# Fitting an antibody to the helix and strands of a HicA toxin

The surface this antibody covers is a stretch of helix and the beta strands beside it, where hydrophobic side chains lie among histidines and positively charged residues. It belongs to a bacterial addiction module toxin of the HicA family.

Target sequence: MSERLPALTPQKVIRALLRAGFFIHHVSGSHHILKHPDNPKARVTIAYHTRDLKRGTLSKIIEQSCMSIDEFLNLL

The binder is an antibody Fv, made of a heavy and a light variable domain.

Starting sequences: VH: EVQLVQSGAEVKKPGASVKVSCKASGYTITDNDVHWVRQAPGQGLEWIGGIYPAFDYTIYRRKFQGRVTMTADTSTSTVYMELSSLRSEDTAVYYCARKEPGGRLYWGQGTLVTVSS VL: DVQVTQSPSSLSASVGDRVTITCRSSQSVEYEPGKNLLSWYLHKPGKAPQLLIYEGSNRESGVPDRFSGSGSGTDFTLTISSLQPEDFATYYCMQEYNGLLTFGQGTKVEIK

Every structure and binding effect described here is a computational prediction, not a measurement. Numbering is sequential along each chain and follows no antibody scheme. Binder residues are labelled heavy or light, and each variant is compared with the parent sequence, the best design up to that point.

At the start, the heavy chain's CDR-H2 loop lies against the target helix that carries Q11, I14, R15 and L18. CDR-H3 reaches target G29 in a loop, while the light chain meets the strand residues F23, H25 and H26 of the target.

## The heavy chain loops

How does heavy G103E look for predicted binding?

Result: Promising, as predicted binding improves. Glycine at this CDR-H3 position makes no consistent contact, whereas glutamate just reaches target H26. An acidic side chain is a plausible partner for histidine, though so faint a contact is only a partial explanation. Heavy G103E joins the parent sequence.

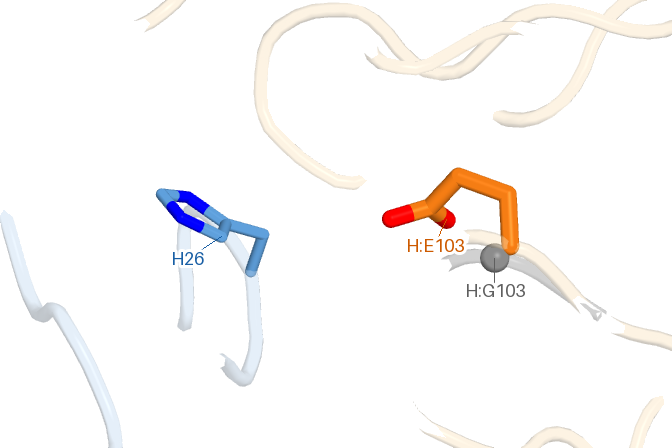
Heavy G103E beside target H26, with the old side chain in gray, the new one in orange and the target in blue. Only one of the repeated predictions is pictured each time, with dashes for its possible hydrogen bonds; the text follows the consensus of the predictions, so the two can differ.

Does heavy Y52L/D56S make the modelled binder stickier to the target?

Result: No, it is predicted to be far less sticky. In the parent's CDR-H2, heavy Y52 rests against target I24 and heavy D56 grazes target R15. The variant cannot be placed reliably on the target, so its contacts are unknown. Losing the aromatic ring, the negative charge or both could be responsible. Neither substitution is kept.

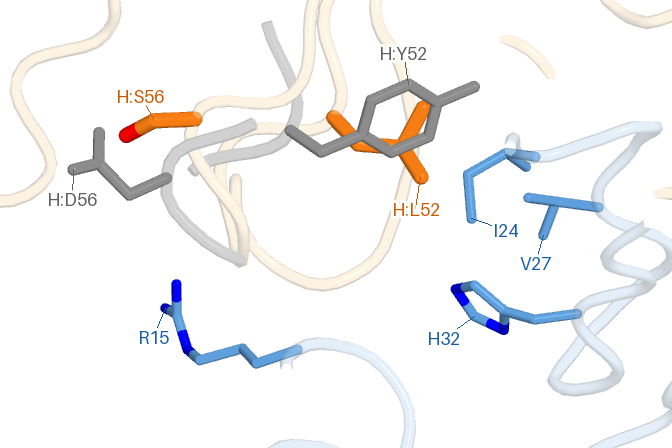
Heavy Y52L/D56S with target R15, I24, V27 and H32.

## The light chain loops and the rim of the interface

In what direction, if any, would heavy A54G with light K35I/E96Y move predicted binding?

Result: Downward, in the prediction. Heavy G54 keeps alanine's backbone hydrogen bond to target Q11 and adds one to R15. Light Y96 settles against target H26, where glutamate only skimmed H25 and H26, and light position 35 has no lasting contact either way. Elsewhere, heavy E103 engages target H26 and the V27 backbone, and light Y97 meets target H25. These added contacts do not explain the decline, and the parent stands.

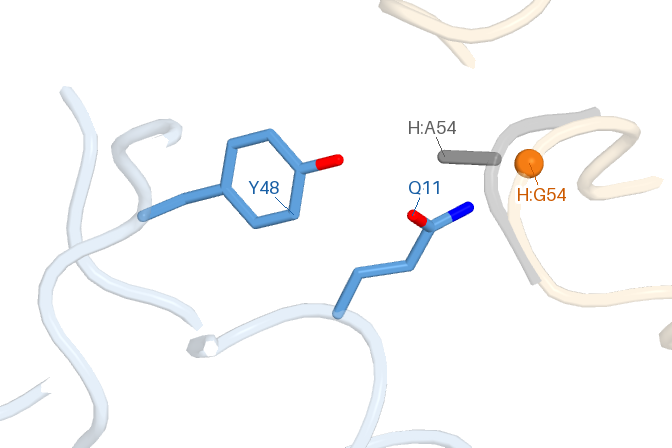
Heavy A54G with target Q11 and Y48.

Up, down or flat: where is computed binding after light E32D/E96T/N98D?

Result: Computed binding is up. In CDR-L1, light D32 forms a salt bridge with target R43, where glutamate had no regular partner. The CDR-L3 contacts become fainter: light T96 brushes only target H25, and light D98 sits more loosely on target F23 than asparagine did.

The heavy chain gains too. Its D56 pairs with target R15, its G102 makes a backbone-to-backbone hydrogen bond with target V27, and its E103 lies against target H26. Better charge pairing may help seat the whole Fv, but no single substitution can take the credit. All three are carried forward.

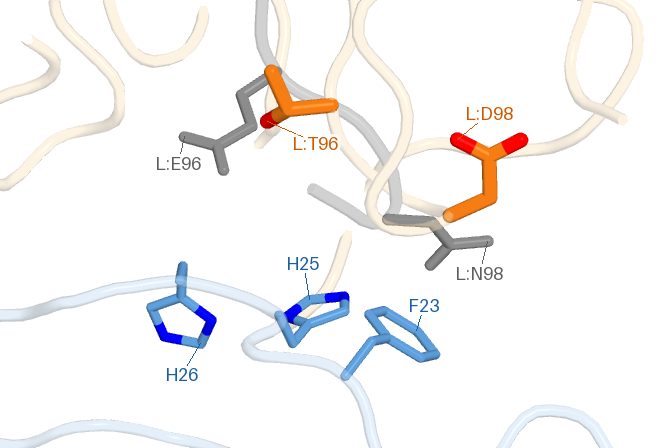
Light N98D and E96T with target F23, H25 and H26.

Does heavy N32D give better predicted affinity than the parent sequence has?

Result: No, predicted affinity is about equal. Neither asparagine nor aspartate at this CDR-H1 position holds a contact with the target. The salt bridge between heavy D56 and target R15 disappears, which suggests that this pairing is not essential. The parent keeps its asparagine.

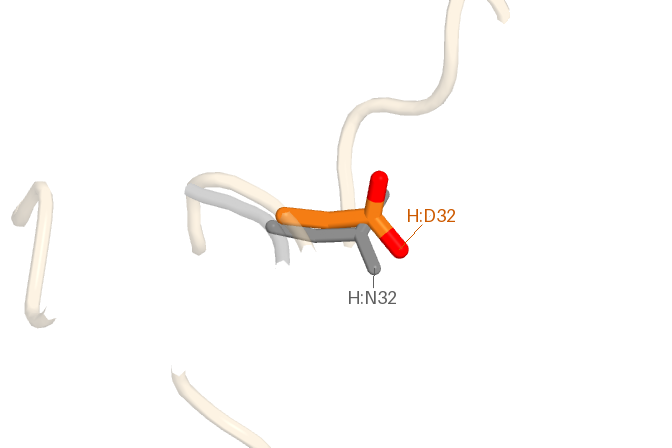
Heavy N32D, with no target residue near enough to draw.

What is the outlook for binding with light K35I?

Result: Poor; predicted binding deteriorates sharply. Neither side chain at this CDR-L1 position stays in touch with the target, but nearby light Y31 picks up contacts with target I33 and R43, including a hydrogen bond to the arginine. Replacing a flexible, charged residue with a branched, hydrophobic one may alter how the loop sits, although the contacts show no clear cause for the loss. Lysine stays.

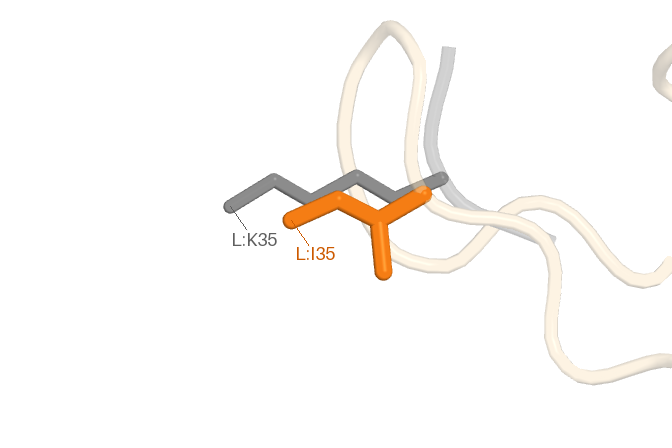
Light K35I, with no target residue within drawing range.

Is the binder expected to be stickier with light P33F/K35I?

Result: No, it is expected to be much less sticky. Light F33, like the proline it replaces, finds no steady partner, and light I35 only grazes target H26. Light Y31 again gains contacts with target I33 and R43. Since K35I alone produces a large predicted loss, P33F need not be to blame, but it offers no rescue. Both are dropped.

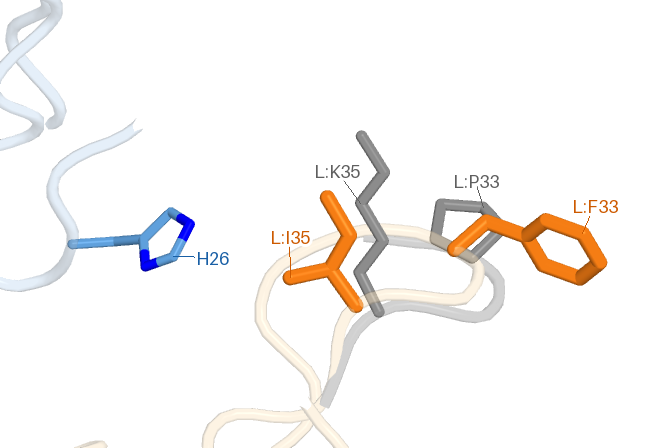
Light P33F/K35I with target H26.

## Around the histidine strand

Which way, if at all, would heavy I29V/G102S move modelled binding?

Result: Modelled binding moves upward. Heavy position 29, in CDR-H1, has no stable target contact before or after. In CDR-H3, heavy S102 keeps the backbone hydrogen bond that glycine made with target V27. The contacts therefore leave the gain unexplained. Serine is less flexible than glycine and might steady the loop, or valine might adjust packing within the antibody. Both enter the parent sequence.

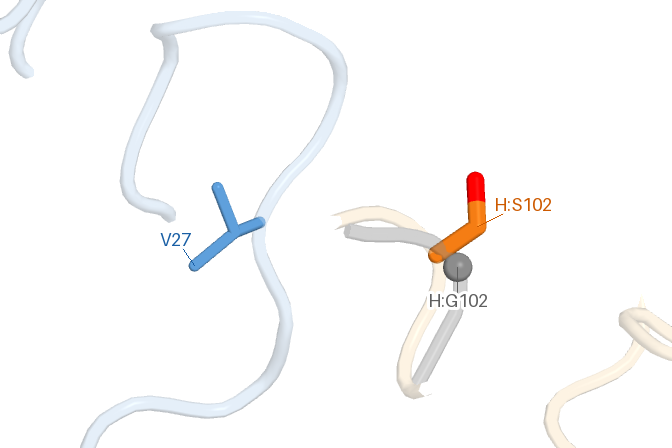
Heavy G102S with target V27.

Is predicted binding up, down or flat after light Y31D/Y97F?

Result: Down, as modelled. Light Y31 lies against target H25 and H26. Aspartate keeps the H25 contact, hydrogen bonds to H26 and forms a salt bridge with target R43, while light L37 also reaches H25. Light F97 preserves the packing and backbone hydrogen bond that tyrosine made with target H25. The visible change is thus mainly at position 31, though this pair cannot separate the two effects. The parent is unchanged.

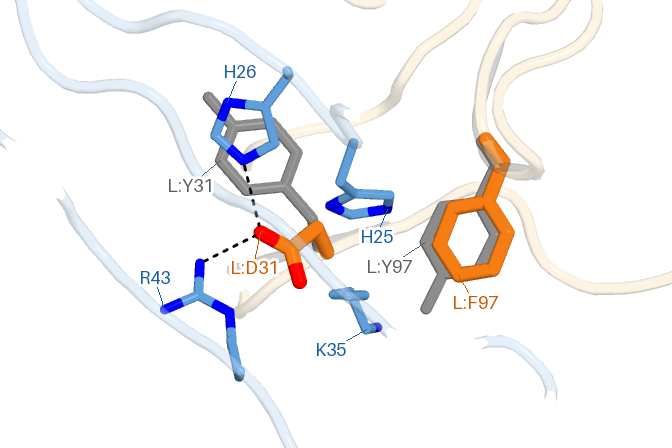
Light Y31D/Y97F with target H25, H26, K35 and R43.

Does heavy E103T improve on the parent's computed affinity?

Result: No, computed affinity is far poorer. Heavy E103 rests on target H26 and hydrogen bonds to the backbone of V27, and threonine does neither. Heavy S102 also loses its bond to target V27, and heavy F55 loses contact with target R15 and H32. Glutamate's reach probably helps anchor the heavy chain, which would fit its advantage over both glycine and threonine. It is retained.

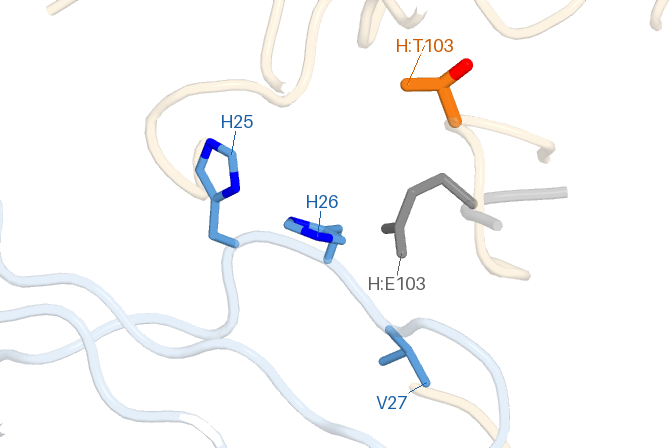
Heavy E103T with target H25, H26 and V27.

How does heavy P101L with light Y31S/L37H look for binding?

Result: Poor, with a steep fall in predicted binding. All three parent residues press on the same target strand: heavy P101 on V27, light Y31 on H25 and H26, and light L37 on H26. The variant yields no trustworthy bound arrangement. Changing so much of the packing along one strand may be too disruptive, but the individual costs are unknown. None is adopted.

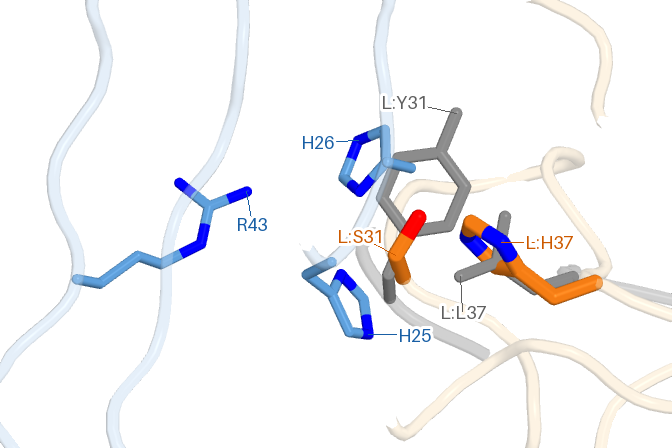
Light Y31S/L37H with target H25, H26 and R43.

## The helix face and the neighbouring strands

Does heavy F55Q make the binder stickier in the prediction?

Result: No, the modelled binder is far less sticky. Heavy F55 nestles among target Q11, I14, R15 and L18 on the helix, I24 and H32 on the strands, and Y48 in a loop. Glutamine retains packing only with I14 and L18. Its backbone hydrogen bond to R15 and a new contact between heavy P101 and target G29 do not compensate. A broad, nonpolar ring seems to fill this space better than a slender, polar side chain, and phenylalanine stays.

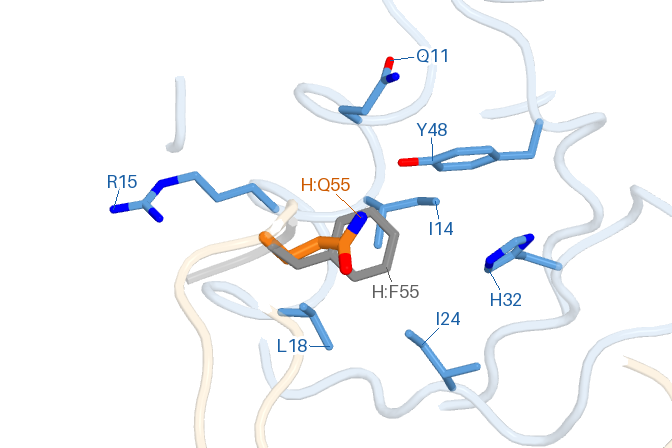
Heavy F55Q with target Q11, I14, R15, L18, I24, H32 and Y48.

In what direction, if any, does light Y31D alone shift predicted binding?

Result: Predicted binding shifts downward. Like tyrosine, aspartate touches target H25 and H26, and it adds hydrogen bonds to both, plus salt bridges with target K35 and R43. Light K35 and L37 also gain contacts with target H26 and H25, respectively. The contacts alone would suggest a gain. One possible reason for the loss is that a carboxylate is costly to pull out of water and offers the histidines less surface than a ring does. The parent keeps tyrosine.

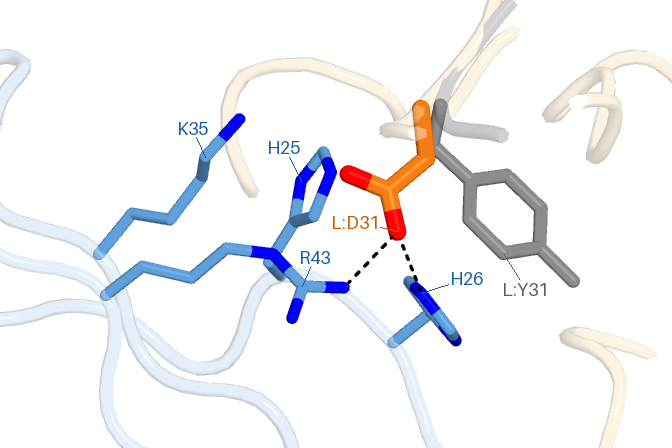
Light Y31D with target H25, H26, K35 and R43.

Up, down or flat: modelled binding after light D98M?

Result: Modelled binding is down by a wide margin. Methionine fits against target F23, which aspartate only brushes, and its backbone hydrogen bonds to target H25. Heavy P101 gains a contact with target G29, and light Y31 a backbone hydrogen bond to target R43. However, light Y31 and Y97 both lose their hold on target H25, including the Y97 backbone bond. The local gain appears to displace more valuable contacts, and D98 remains.

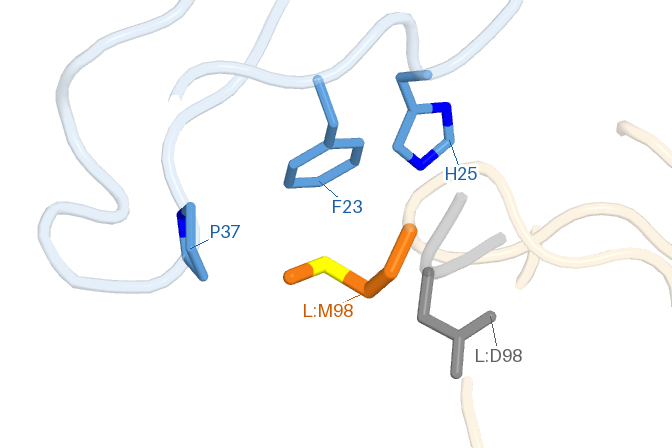
Light D98M with target F23, H25 and P37.

Does heavy D31N with light G99P give better expected affinity than the parent sequence?

Result: No, expected affinity is much poorer. In the parent, heavy D31 lightly touches target Y48, and light G99 skims target F23 and I24. The variant has no dependable placement to inspect. Proline restricts the backbone and lacks an amide hydrogen, so it could distort CDR-L3 beside the strand, but the lost heavy chain charge may matter too. Both are set aside.

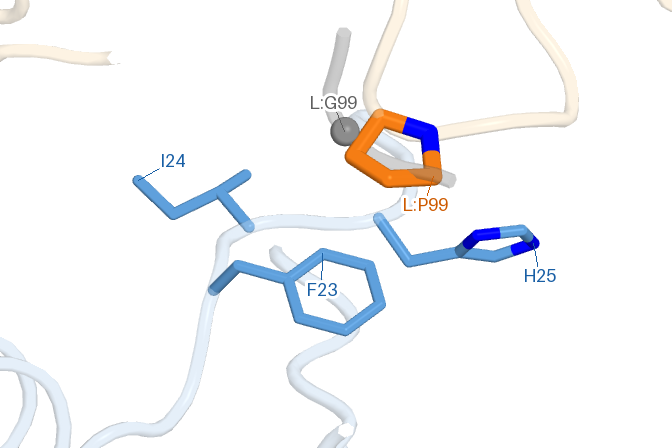
Light G99P with target F23, I24 and H25.

How do the binding prospects look for heavy Y52H with light D32E?

Result: Poor; computed binding weakens. Light E32 keeps the salt bridge that aspartate makes with target R43, while heavy H52 scarcely reaches target I24, against which tyrosine rests. Reduced packing there is a plausible cause and would fit the earlier variant containing Y52L, although neither variant isolates that position. The parent stands.

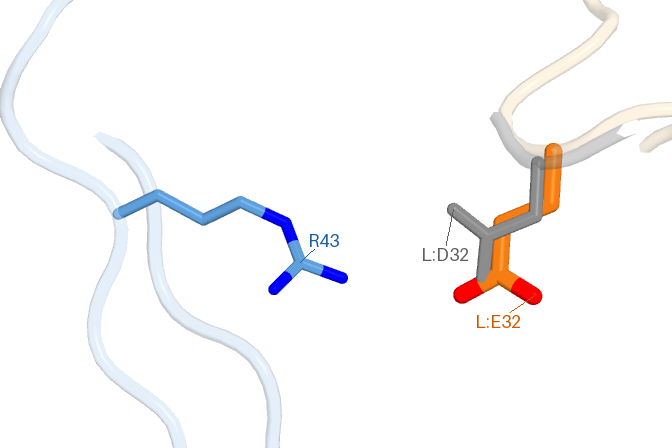
Light D32E with target R43.

Would heavy F55V/S102I make the binder stickier to the target?

Result: No, it is predicted to be far less sticky. Heavy V55 still touches target Q11, I14 and L18 but lacks phenylalanine's contacts with R15, I24, H32 and Y48. Heavy I102 preserves serine's backbone bond to target V27. As with F55Q, an underfilled space between helix and strands is the likely problem, though isoleucine may contribute. Neither is kept.

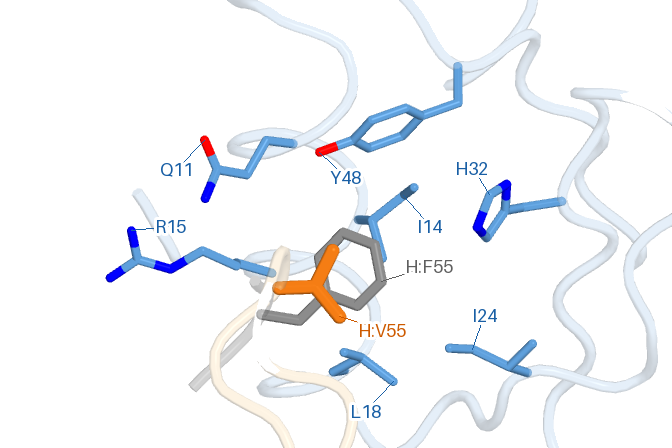
Heavy F55V with target Q11, I14, R15, L18, I24, H32 and Y48.

## The whole interface

The best design carries heavy I29V/G102S/G103E and light E32D/E96T/N98D. Its predicted binding is far better than that of the starting design, and its interface is modelled with confidence.

Final sequences: VH: EVQLVQSGAEVKKPGASVKVSCKASGYTVTDNDVHWVRQAPGQGLEWIGGIYPAFDYTIYRRKFQGRVTMTADTSTSTVYMELSSLRSEDTAVYYCARKEPSERLYWGQGTLVTVSS VL: DVQVTQSPSSLSASVGDRVTITCRSSQSVEYDPGKNLLSWYLHKPGKAPQLLIYEGSNRESGVPDRFSGSGSGTDFTLTISSLQPEDFATYYCMQTYDGLLTFGQGTKVEIK

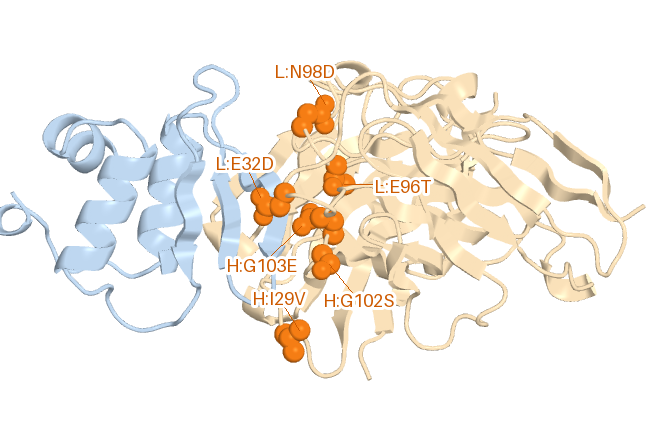
The final complex, with the target in pale blue, the binder in pale orange and the side chains that differ from the start as orange spheres.

On the helix side, the predictions favor a large aromatic residue at heavy 55 that spans the target's helix and strands. It is flanked by tyrosines, heavy Y52 on target I24 and heavy Y57 on target L18. Along the strand, they favor glutamate at heavy 103, long enough to reach target H26 and the V27 backbone, with heavy P101 and the backbone of S102 also holding V27.

In the light chain, the favored design places Y31 against target H25 and H26, supported by Y97 and L37, and an acidic residue at position 32 facing target R43.

The predictions argue against smaller side chains at heavy 55 or 103, aspartate at light 31 and methionine at light 98. They also disfavor isoleucine at light 35, even though that position hardly meets the target. Extra contacts are no guarantee of better predicted binding here, especially when they cost an aromatic ring or the existing hold on target H25.